# Substitutions in a minibinder against a bacterial Appr-1-p processing protein

The surface this binder covers on its target, a bacterial Appr-1-p processing protein, consists of two loops and the helices beside them. The loops mix glycines with acidic and hydrophobic side chains, while the helices add basic, polar and further hydrophobic groups.

Target sequence: MTPGRATLVELIHRYLGGLLDPFVSLLEVHKLMYFMQEAGEPLRLKYKKAPYGPYAENLRHVLNAIEGHLISGYADGGDAPEKNLQLVPGAIKDATVFLAAHADTSARFNQVTNLVEGFESPFGLELLATVHWVIKYERAASLDEVVKHIYTWNNHKQQFTPRQIGIAINVLSQKGWVEV

Starting binder sequence: SLVEASAEVLKNSPEAVVKFVKENADAARKLFSKYLDDDSFEAMALRSPEDQKRIFRKYVNKVKSQ

Backbone model:
Amino acid sequence: MTPGRATLVELIHRYLGGLLDPFVSLLEVHKLMYFMQEAGEPLRLKYKKAPYGPYAENLRHVLNAIEGHLISGYADGGDAPEKNLQLVPGAIKDATVFLAAHADTSARFNQVTNLVEGFESPFGLELLATVHWVIKYERAASLDEVVKHIYTWNNHKQQFTPRQIGIAINVLSQKGWVEV
Amino acid sequence: SLVEASAEVLKNSPEAVVKFVKENADAARKLFSKYLDDDSFEAMALRSPEDQKRIFRKYVNKVKSQ
């Protein structure tokens, strides 16, 4: 068990824990890991601007390494955002043991799970990650600037209304993820 | 109380939760206020019925465990 593998498994487990849904999309996994790294976890993921928000191609190495052992559904290693993953039975036990020895990782994990409360969907996580990206990495400094940056990203981002974007800004700011 | 009656309705089905939130937004917000701040509740309440069904299960279960 490595830090990156344990983090991914624990994030999936806690994220799905109350949802009564054994499946998480690949898009959601990418965004959870995005915020985990933004919280300070040294995952060495290389996030870049992509069609569905921040995306790290090198996350595939973690997913490939644990496919069949800790997760299932990643299969051919394709990057379709709707691809459904689930935890292998018993996978959380090993991650829980690992995290008990890593207090900083557990604290960062709590920050991420607190952030995504109320946003537990592909839509919600893409919204949060996209808003975070344009504020932090594109230096948008107001609702109007954030909306402009998001709608310039691509046509798919028009699914996010200015009201939804504003809510995401407030949540990210109040929970200490951005300064606007 | 409206909060207690609302919790009873929420035990019954995800579809009932979605209908309850749509028709009783202020009561729903109060019901979940211990677990969701106002902005996070509003984010959830603005989602599609399908996303709402998935997300509300988590917070209904938290309310029930109190």

The 66-residue binder meets this surface with its third and fourth helices and adjoining loops. Every structure and binding effect described here comes from computation, not experiment. Each candidate is compared with the parent sequence, the best design up to that point, and all substitutions are in the binder.

## Ser40→Asp and Arg57→Met

With Ser40→Asp and Arg57→Met, predicted binding is greatly reduced. In helix 3, Ser40 hydrogen bonds to the backbone of target Glu117, whereas aspartate forms a salt bridge with target Lys175 instead. In helix 4, methionine keeps Arg57's contact with target Leu20. Binder Met44 and Lys58 also lose contacts with target glycines. The salt bridge may be a poor trade for the backbone bond, though neither substitution is isolated.

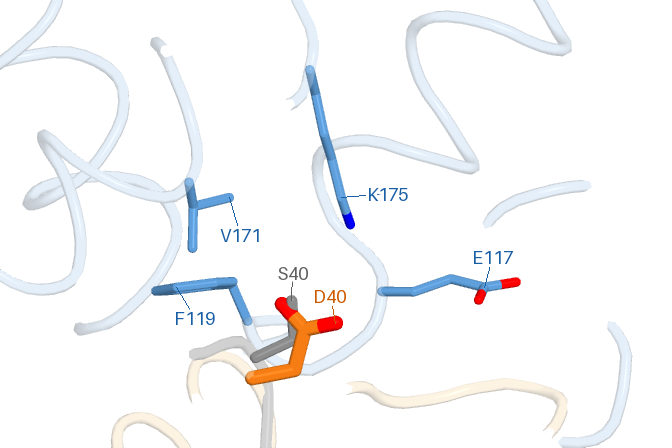
Ser40→Asp near target Glu117 and Lys175, with the old side chain gray, the new one orange and target residues blue. Dashes in these pictures mark polar contacts in a single prediction; the text counts only contacts that most of the models share.

## Ala25→Tyr, Lys30→Glu, Ser40→Arg and Arg47→His

Combining Ala25→Tyr, Lys30→Glu, Ser40→Arg and Arg47→His gives a candidate that outperforms the parent sequence in silico. Positions 25 and 30, in helix 2, make no lasting target contact before or after. Arg40 hydrogen bonds to the backbone of target Asn114, Leu115 and Glu117 and rests against Val171, but approaches the like-charged Lys175. At loop position 47, histidine exchanges arginine's contact with target Phe123 for a hydrogen bond to Ser121. Credit cannot be divided here, and all four substitutions carry forward.

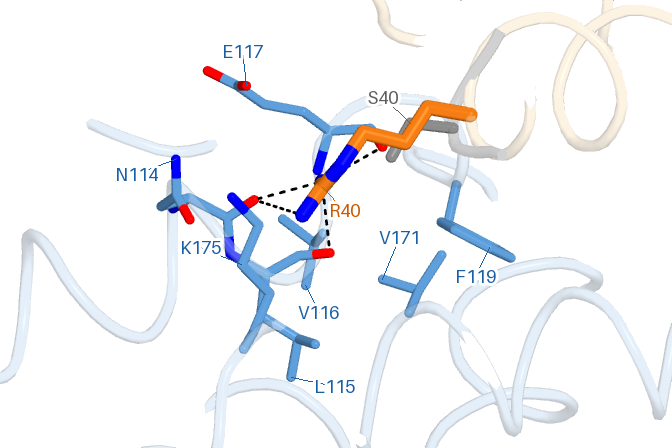
Ser40→Arg beside target Asn114, Leu115, Glu117, Val171 and Lys175.

## Asp37→Lys and Arg54→Asn

The candidate carrying Asp37→Lys and Arg54→Asn is predicted to bind much more weakly. Loop residue Asp37 only grazes target Gln174, and lysine finds no steady partner. Arg54, in helix 4, forms salt bridges with target Asp21 and Glu28 and hydrogen bonds to the backbone of Phe23 and Glu120. Short, neutral asparagine merely brushes target Leu19. Losing that network is the likelier cause.

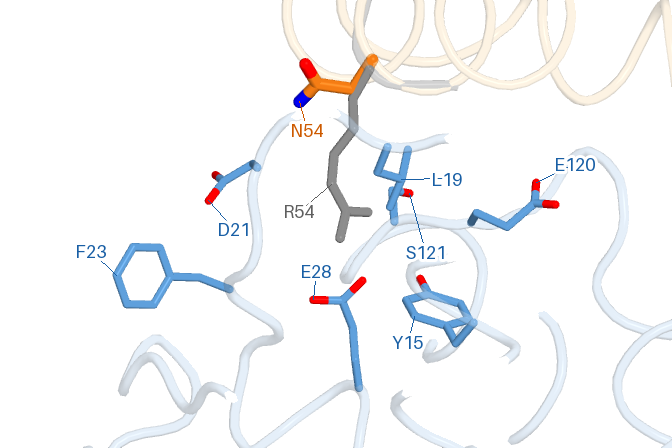
Arg54→Asn among target Leu19, Asp21, Phe23, Glu28 and Glu120.

## Glu42→Met and Arg54→Phe

Glu42→Met with Arg54→Phe underperforms in silico by a wide margin. In helix 3, methionine retains Glu42's contact with target Ile167 but loses its salt bridge to Arg163. Phe54 lies against target Leu19 and makes none of arginine's polar bonds. Hydrophobic contact apparently cannot replace charge pairing at one or both sites.

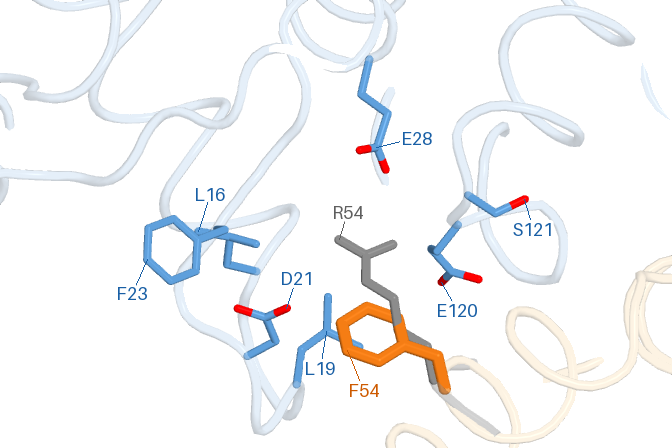
Arg54→Phe near target Leu19, Asp21, Glu28 and Glu120.

## Leu36→Ser and Met44→Leu

After Leu36→Ser and Met44→Leu, predicted binding is sharply reduced, and the binder cannot be placed reliably. In the parent sequence, loop residue Leu36 leans on target Glu117, and Met44 in helix 3 covers target Gly118. Serine offers less nonpolar surface, and branched leucine may fit less well than flexible methionine, but there are no dependable new contacts to check either idea against.

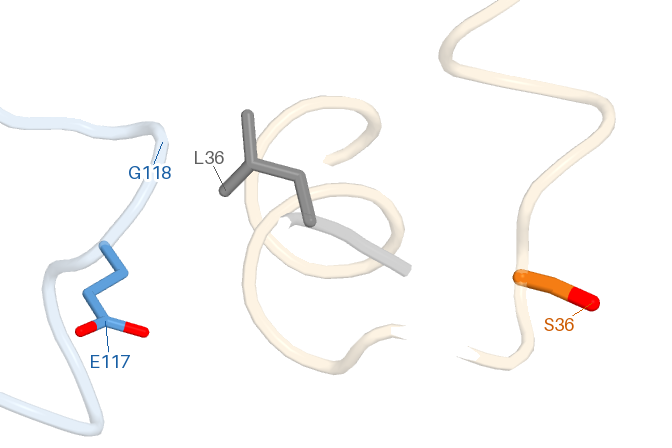
Leu36→Ser, overlaid on the parent sequence's pose, beside target Glu117 and Gly118.

## Tyr59→Arg

Tyr59→Arg alone is predicted to bind more weakly. This helix 4 tyrosine both lies against target Glu120 and hydrogen bonds to it. Arginine forms salt bridges with target Glu117 and Glu120, yet the candidate falls short. Exposed charge pairs compete with water, so a rigid ring with a hydroxyl plausibly offers more here.

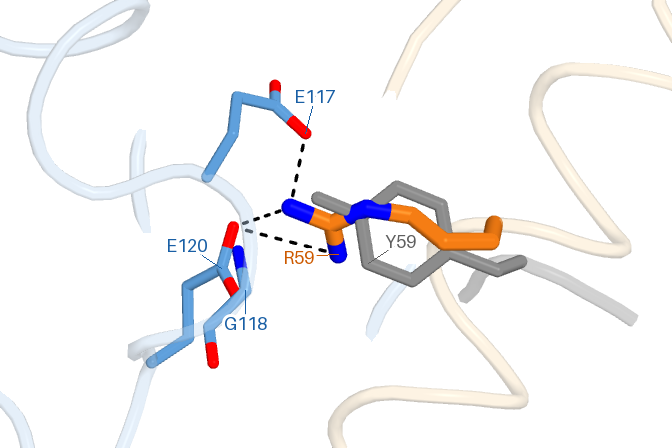
Tyr59→Arg next to target Glu117 and Glu120.

## Arg40→Ser

When Arg40→Ser restores the starting residue, predicted binding is improved. Serine keeps only the hydrogen bond to the backbone of target Glu117, but removes the positive charge near Lys175. Binder Tyr59 and Lys62 gain contacts with target Glu117, although Arg54 loses its bonds to target Phe23 and Glu28. Relief from repulsion or crowding may explain the gain, and the earlier improvement probably came despite Arg40. The new parent sequence has Ser40 and retains Tyr25, Glu30 and His47.

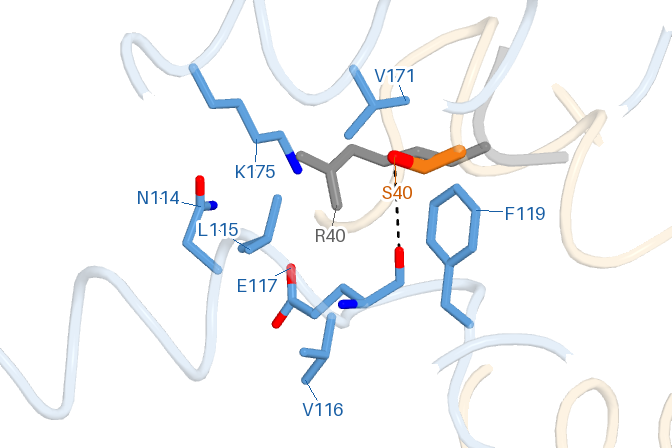
Arg40→Ser beside target Asn114, Leu115, Glu117 and Lys175.

## Met44→Leu, Leu46→Asp, Asp51→Ser and Arg57→Phe

The set Met44→Leu, Leu46→Asp, Asp51→Ser and Arg57→Phe underperforms in silico. Leu44 loses the backbone hydrogen bond that Met44 now makes to target Gly118. In helix 3, Leu46 sits against target Arg163 and Gln164; aspartate gains a salt bridge to the first but loses a backbone hydrogen bond with the second. In helix 4, Ser51 has less contact with target Ser121 than Asp51 does, while Phe57 adds target Leu19 to the Leu20 contact. The losses seem to outweigh the gains, with no single cause identifiable.

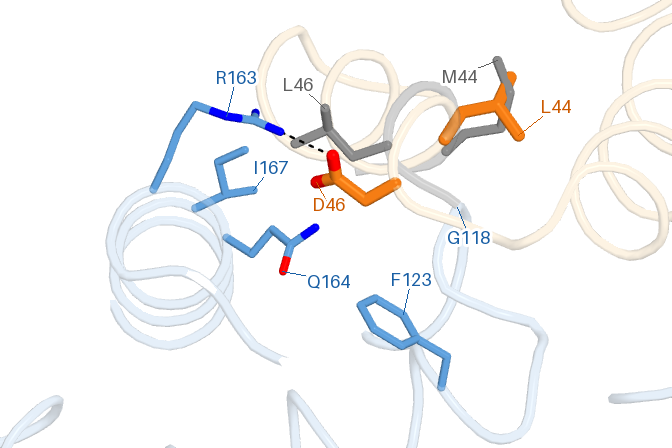
Leu46→Asp and Met44→Leu with target Gly118, Arg163 and Gln164.

## Met44→Gln and Asp51→Gln

Pairing Met44→Gln with Asp51→Gln leaves predicted binding far weaker and the binder's position uncertain. In the parent sequence, these residues meet target Gly118 and Ser121, respectively. Glutamine is more polar than methionine and longer than aspartate, so either could disturb the fit along this target loop.

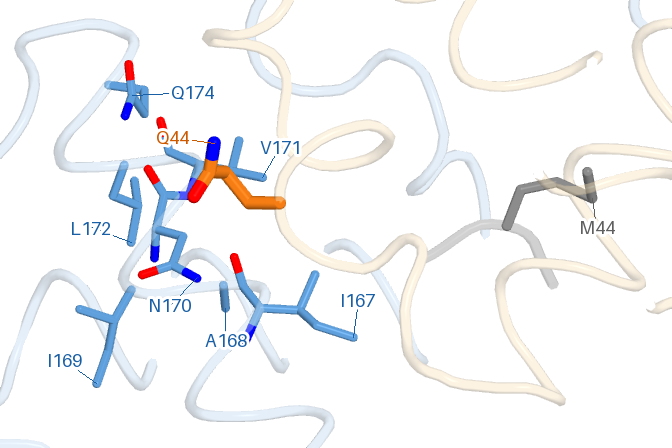
Met44→Gln, overlaid on the parent sequence's pose, with target Ile167, Asn170, Val171 and Gln174.

## Glu42→Phe, Ala43→Gly, Asp51→Gln and Lys62→Pro

Together, Glu42→Phe, Ala43→Gly, Asp51→Gln and Lys62→Pro underperform severely in silico, again without a trustworthy binding arrangement. They remove the charges that pair Glu42 with target Arg163 and Lys62 with target Glu117, along with the methyl group Ala43 sets against target Phe119. Glycine and proline also tend to destabilize helices. Gln51, replacing the aspartate beside target Ser121, is shared with the previous candidate, which makes it suspect without proving it responsible.

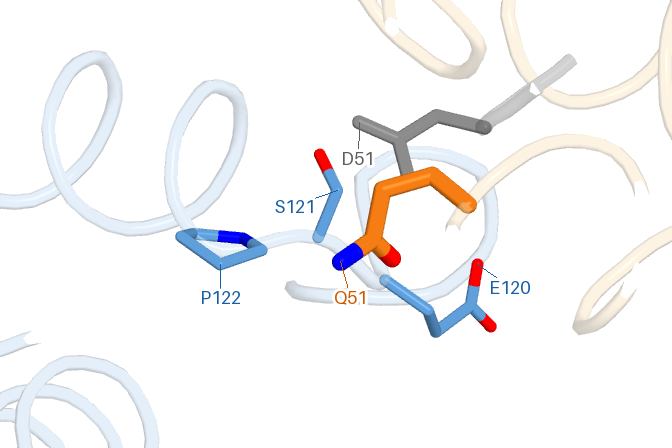
Asp51→Gln beside target Glu120, Ser121 and Pro122.

## Ser40→Thr and Glu42→Asp

Ser40→Thr plus Glu42→Asp is predicted to bind far more weakly. Threonine contacts target Phe119 but loses serine's hydrogen bond to the Glu117 backbone. Aspartate, one carbon shorter than glutamate, loses the salt bridge to target Arg163 and hardly reaches Ile167. Both substitutions preserve the functional group, suggesting that shape or reach matters as well.

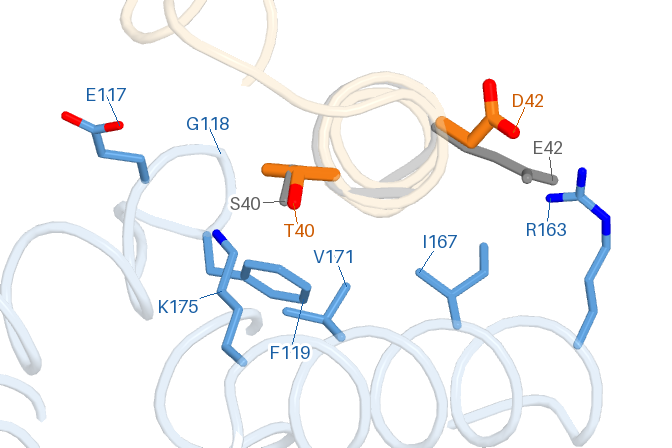
Ser40→Thr and Glu42→Asp with target Glu117, Phe119, Arg163 and Ile167.

## Leu36→Asn

With Leu36→Asn on its own, predicted binding is reduced. Asparagine keeps only a trace of leucine's contact with target Glu117. Binder Tyr59 also loses its hold on target Glu120, although Asp37 gains a salt bridge to target Lys175. Taken with the serine candidate, this suggests that position 36 needs nonpolar bulk, perhaps partly to support neighboring binder residues.

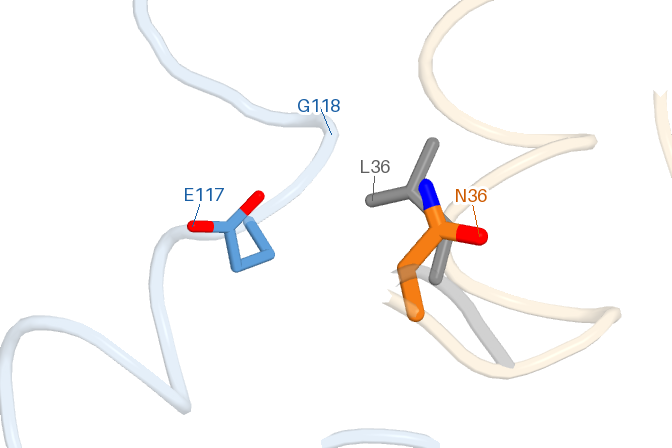
Leu36→Asn next to target Glu117 and Gly118.

## Asp39→Glu

Asp39→Glu underperforms the parent sequence in silico. In helix 3, aspartate lightly brushes target Ile167, Asn170 and Val171, while the longer glutamate settles against Asn170. These contacts do not explain the decline.

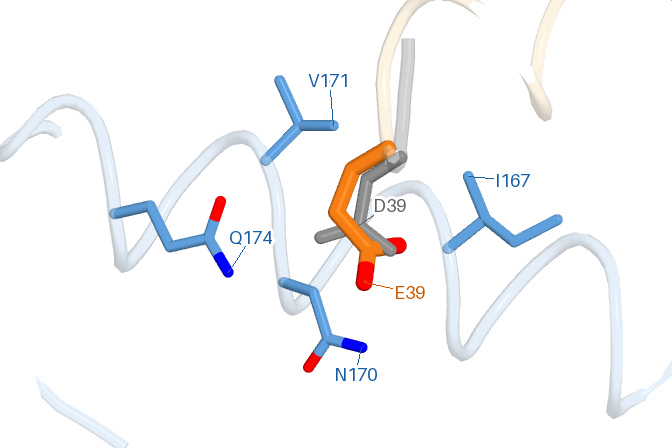
Asp39→Glu near target Ile167, Asn170, Val171 and Gln174.

## Ser40→Ala, Asp51→Glu, Arg54→Lys and Ile55→Val

For Ser40→Ala, Asp51→Glu, Arg54→Lys and Ile55→Val, predicted binding drops steeply. Ala40 cannot make serine's hydrogen bond to target Glu117. Glu51 keeps the contact with target Ser121 and adds a hydrogen bond to the Phe123 backbone. Lys54 pairs with target Glu28 but gives up arginine's contacts with Leu19, Asp21 and the Glu120 backbone. In helix 4, Val55 touches target Gly118 as well as isoleucine's partner, Glu120. The losses at 40 and 54 are plausible causes, and positive charge alone may not suffice at 54.

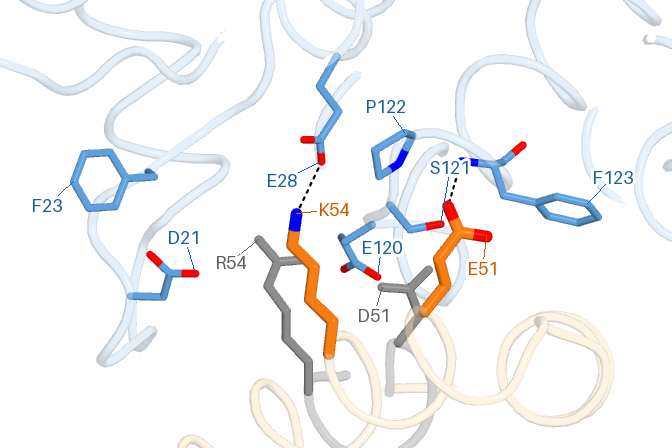
Arg54→Lys and Asp51→Glu with target Asp21, Glu28, Glu120, Ser121 and Phe123.

## Ala7→Leu and His47→Phe

The candidate with Ala7→Leu and His47→Phe is predicted to bind more tightly. Position 7, in helix 1, has no persistent target contact with either residue. His47 touches target Phe119 and hydrogen bonds to Ser121; phenylalanine gives up that bond and nestles against Phe119, Phe123 and Gly124. Binder Asp51 takes over the bond to target Ser121, while Asp37 and Arg54 gain salt bridges to target Lys175 and Glu28, respectively. A nonpolar ring on this aromatic patch is the likely benefit, though Leu7 could help indirectly. Both substitutions are kept.

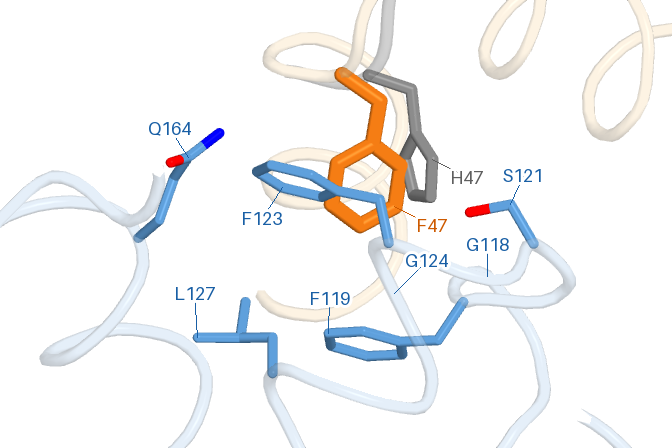
His47→Phe with target Phe119, Ser121, Phe123 and Gly124.

## The resulting design

That candidate is the best overall. It differs from the start by Ala7→Leu, Ala25→Tyr, Lys30→Glu and Arg47→Phe, and is predicted to bind much more tightly, with a confidently modelled interface.

Final binder sequence: SLVEASLEVLKNSPEAVVKFVKENYDAARELFSKYLDDDSFEAMALFSPEDQKRIFRKYVNKVKSQ

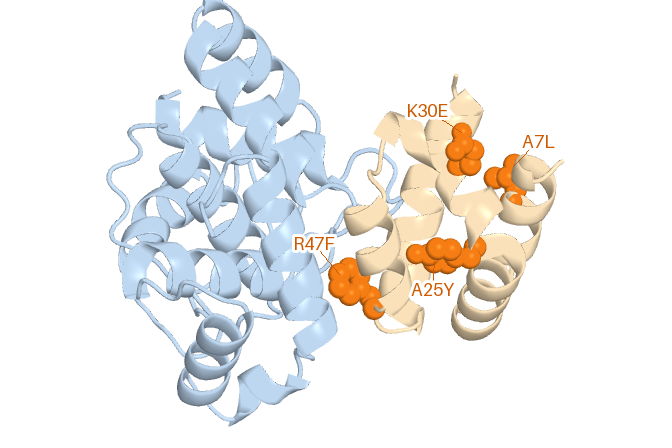
The final complex, with the target pale blue, the binder pale orange and side chains that differ from the start as orange spheres.

## What this target wants from a binder

The predictions favor a phenylalanine at binder position 47, against target Phe119 and Phe123, flanked by well-matched charges. Binder Arg54 serves the acidic site at target Asp21 and Glu28, and Glu42 has the length to reach target Arg163. Along the target loop from Glu117 to Ser121, they favor nonpolar Leu36, Ala43 and Ile55, a tyrosine at 59, a short acid at 51, and lysines at 58 and 62. Binder Leu46 and Asp39 meet the target helix running from Arg163 to Gln174.

Serine is the preferred residue among those tried at 40, and methionine at 44, although neither shows a steady contact in the final model. Single substitutions argue against Asn36, Glu39, Arg40 and Arg59. Combined substitutions, which are weaker evidence, argue against replacing Glu42, Met44, Asp51 or Arg54, and against putting glycine or proline in the contacting helices. Above all, avoid trading a well-fitted contact for an extra salt bridge, an exchange these predictions repeatedly disfavor.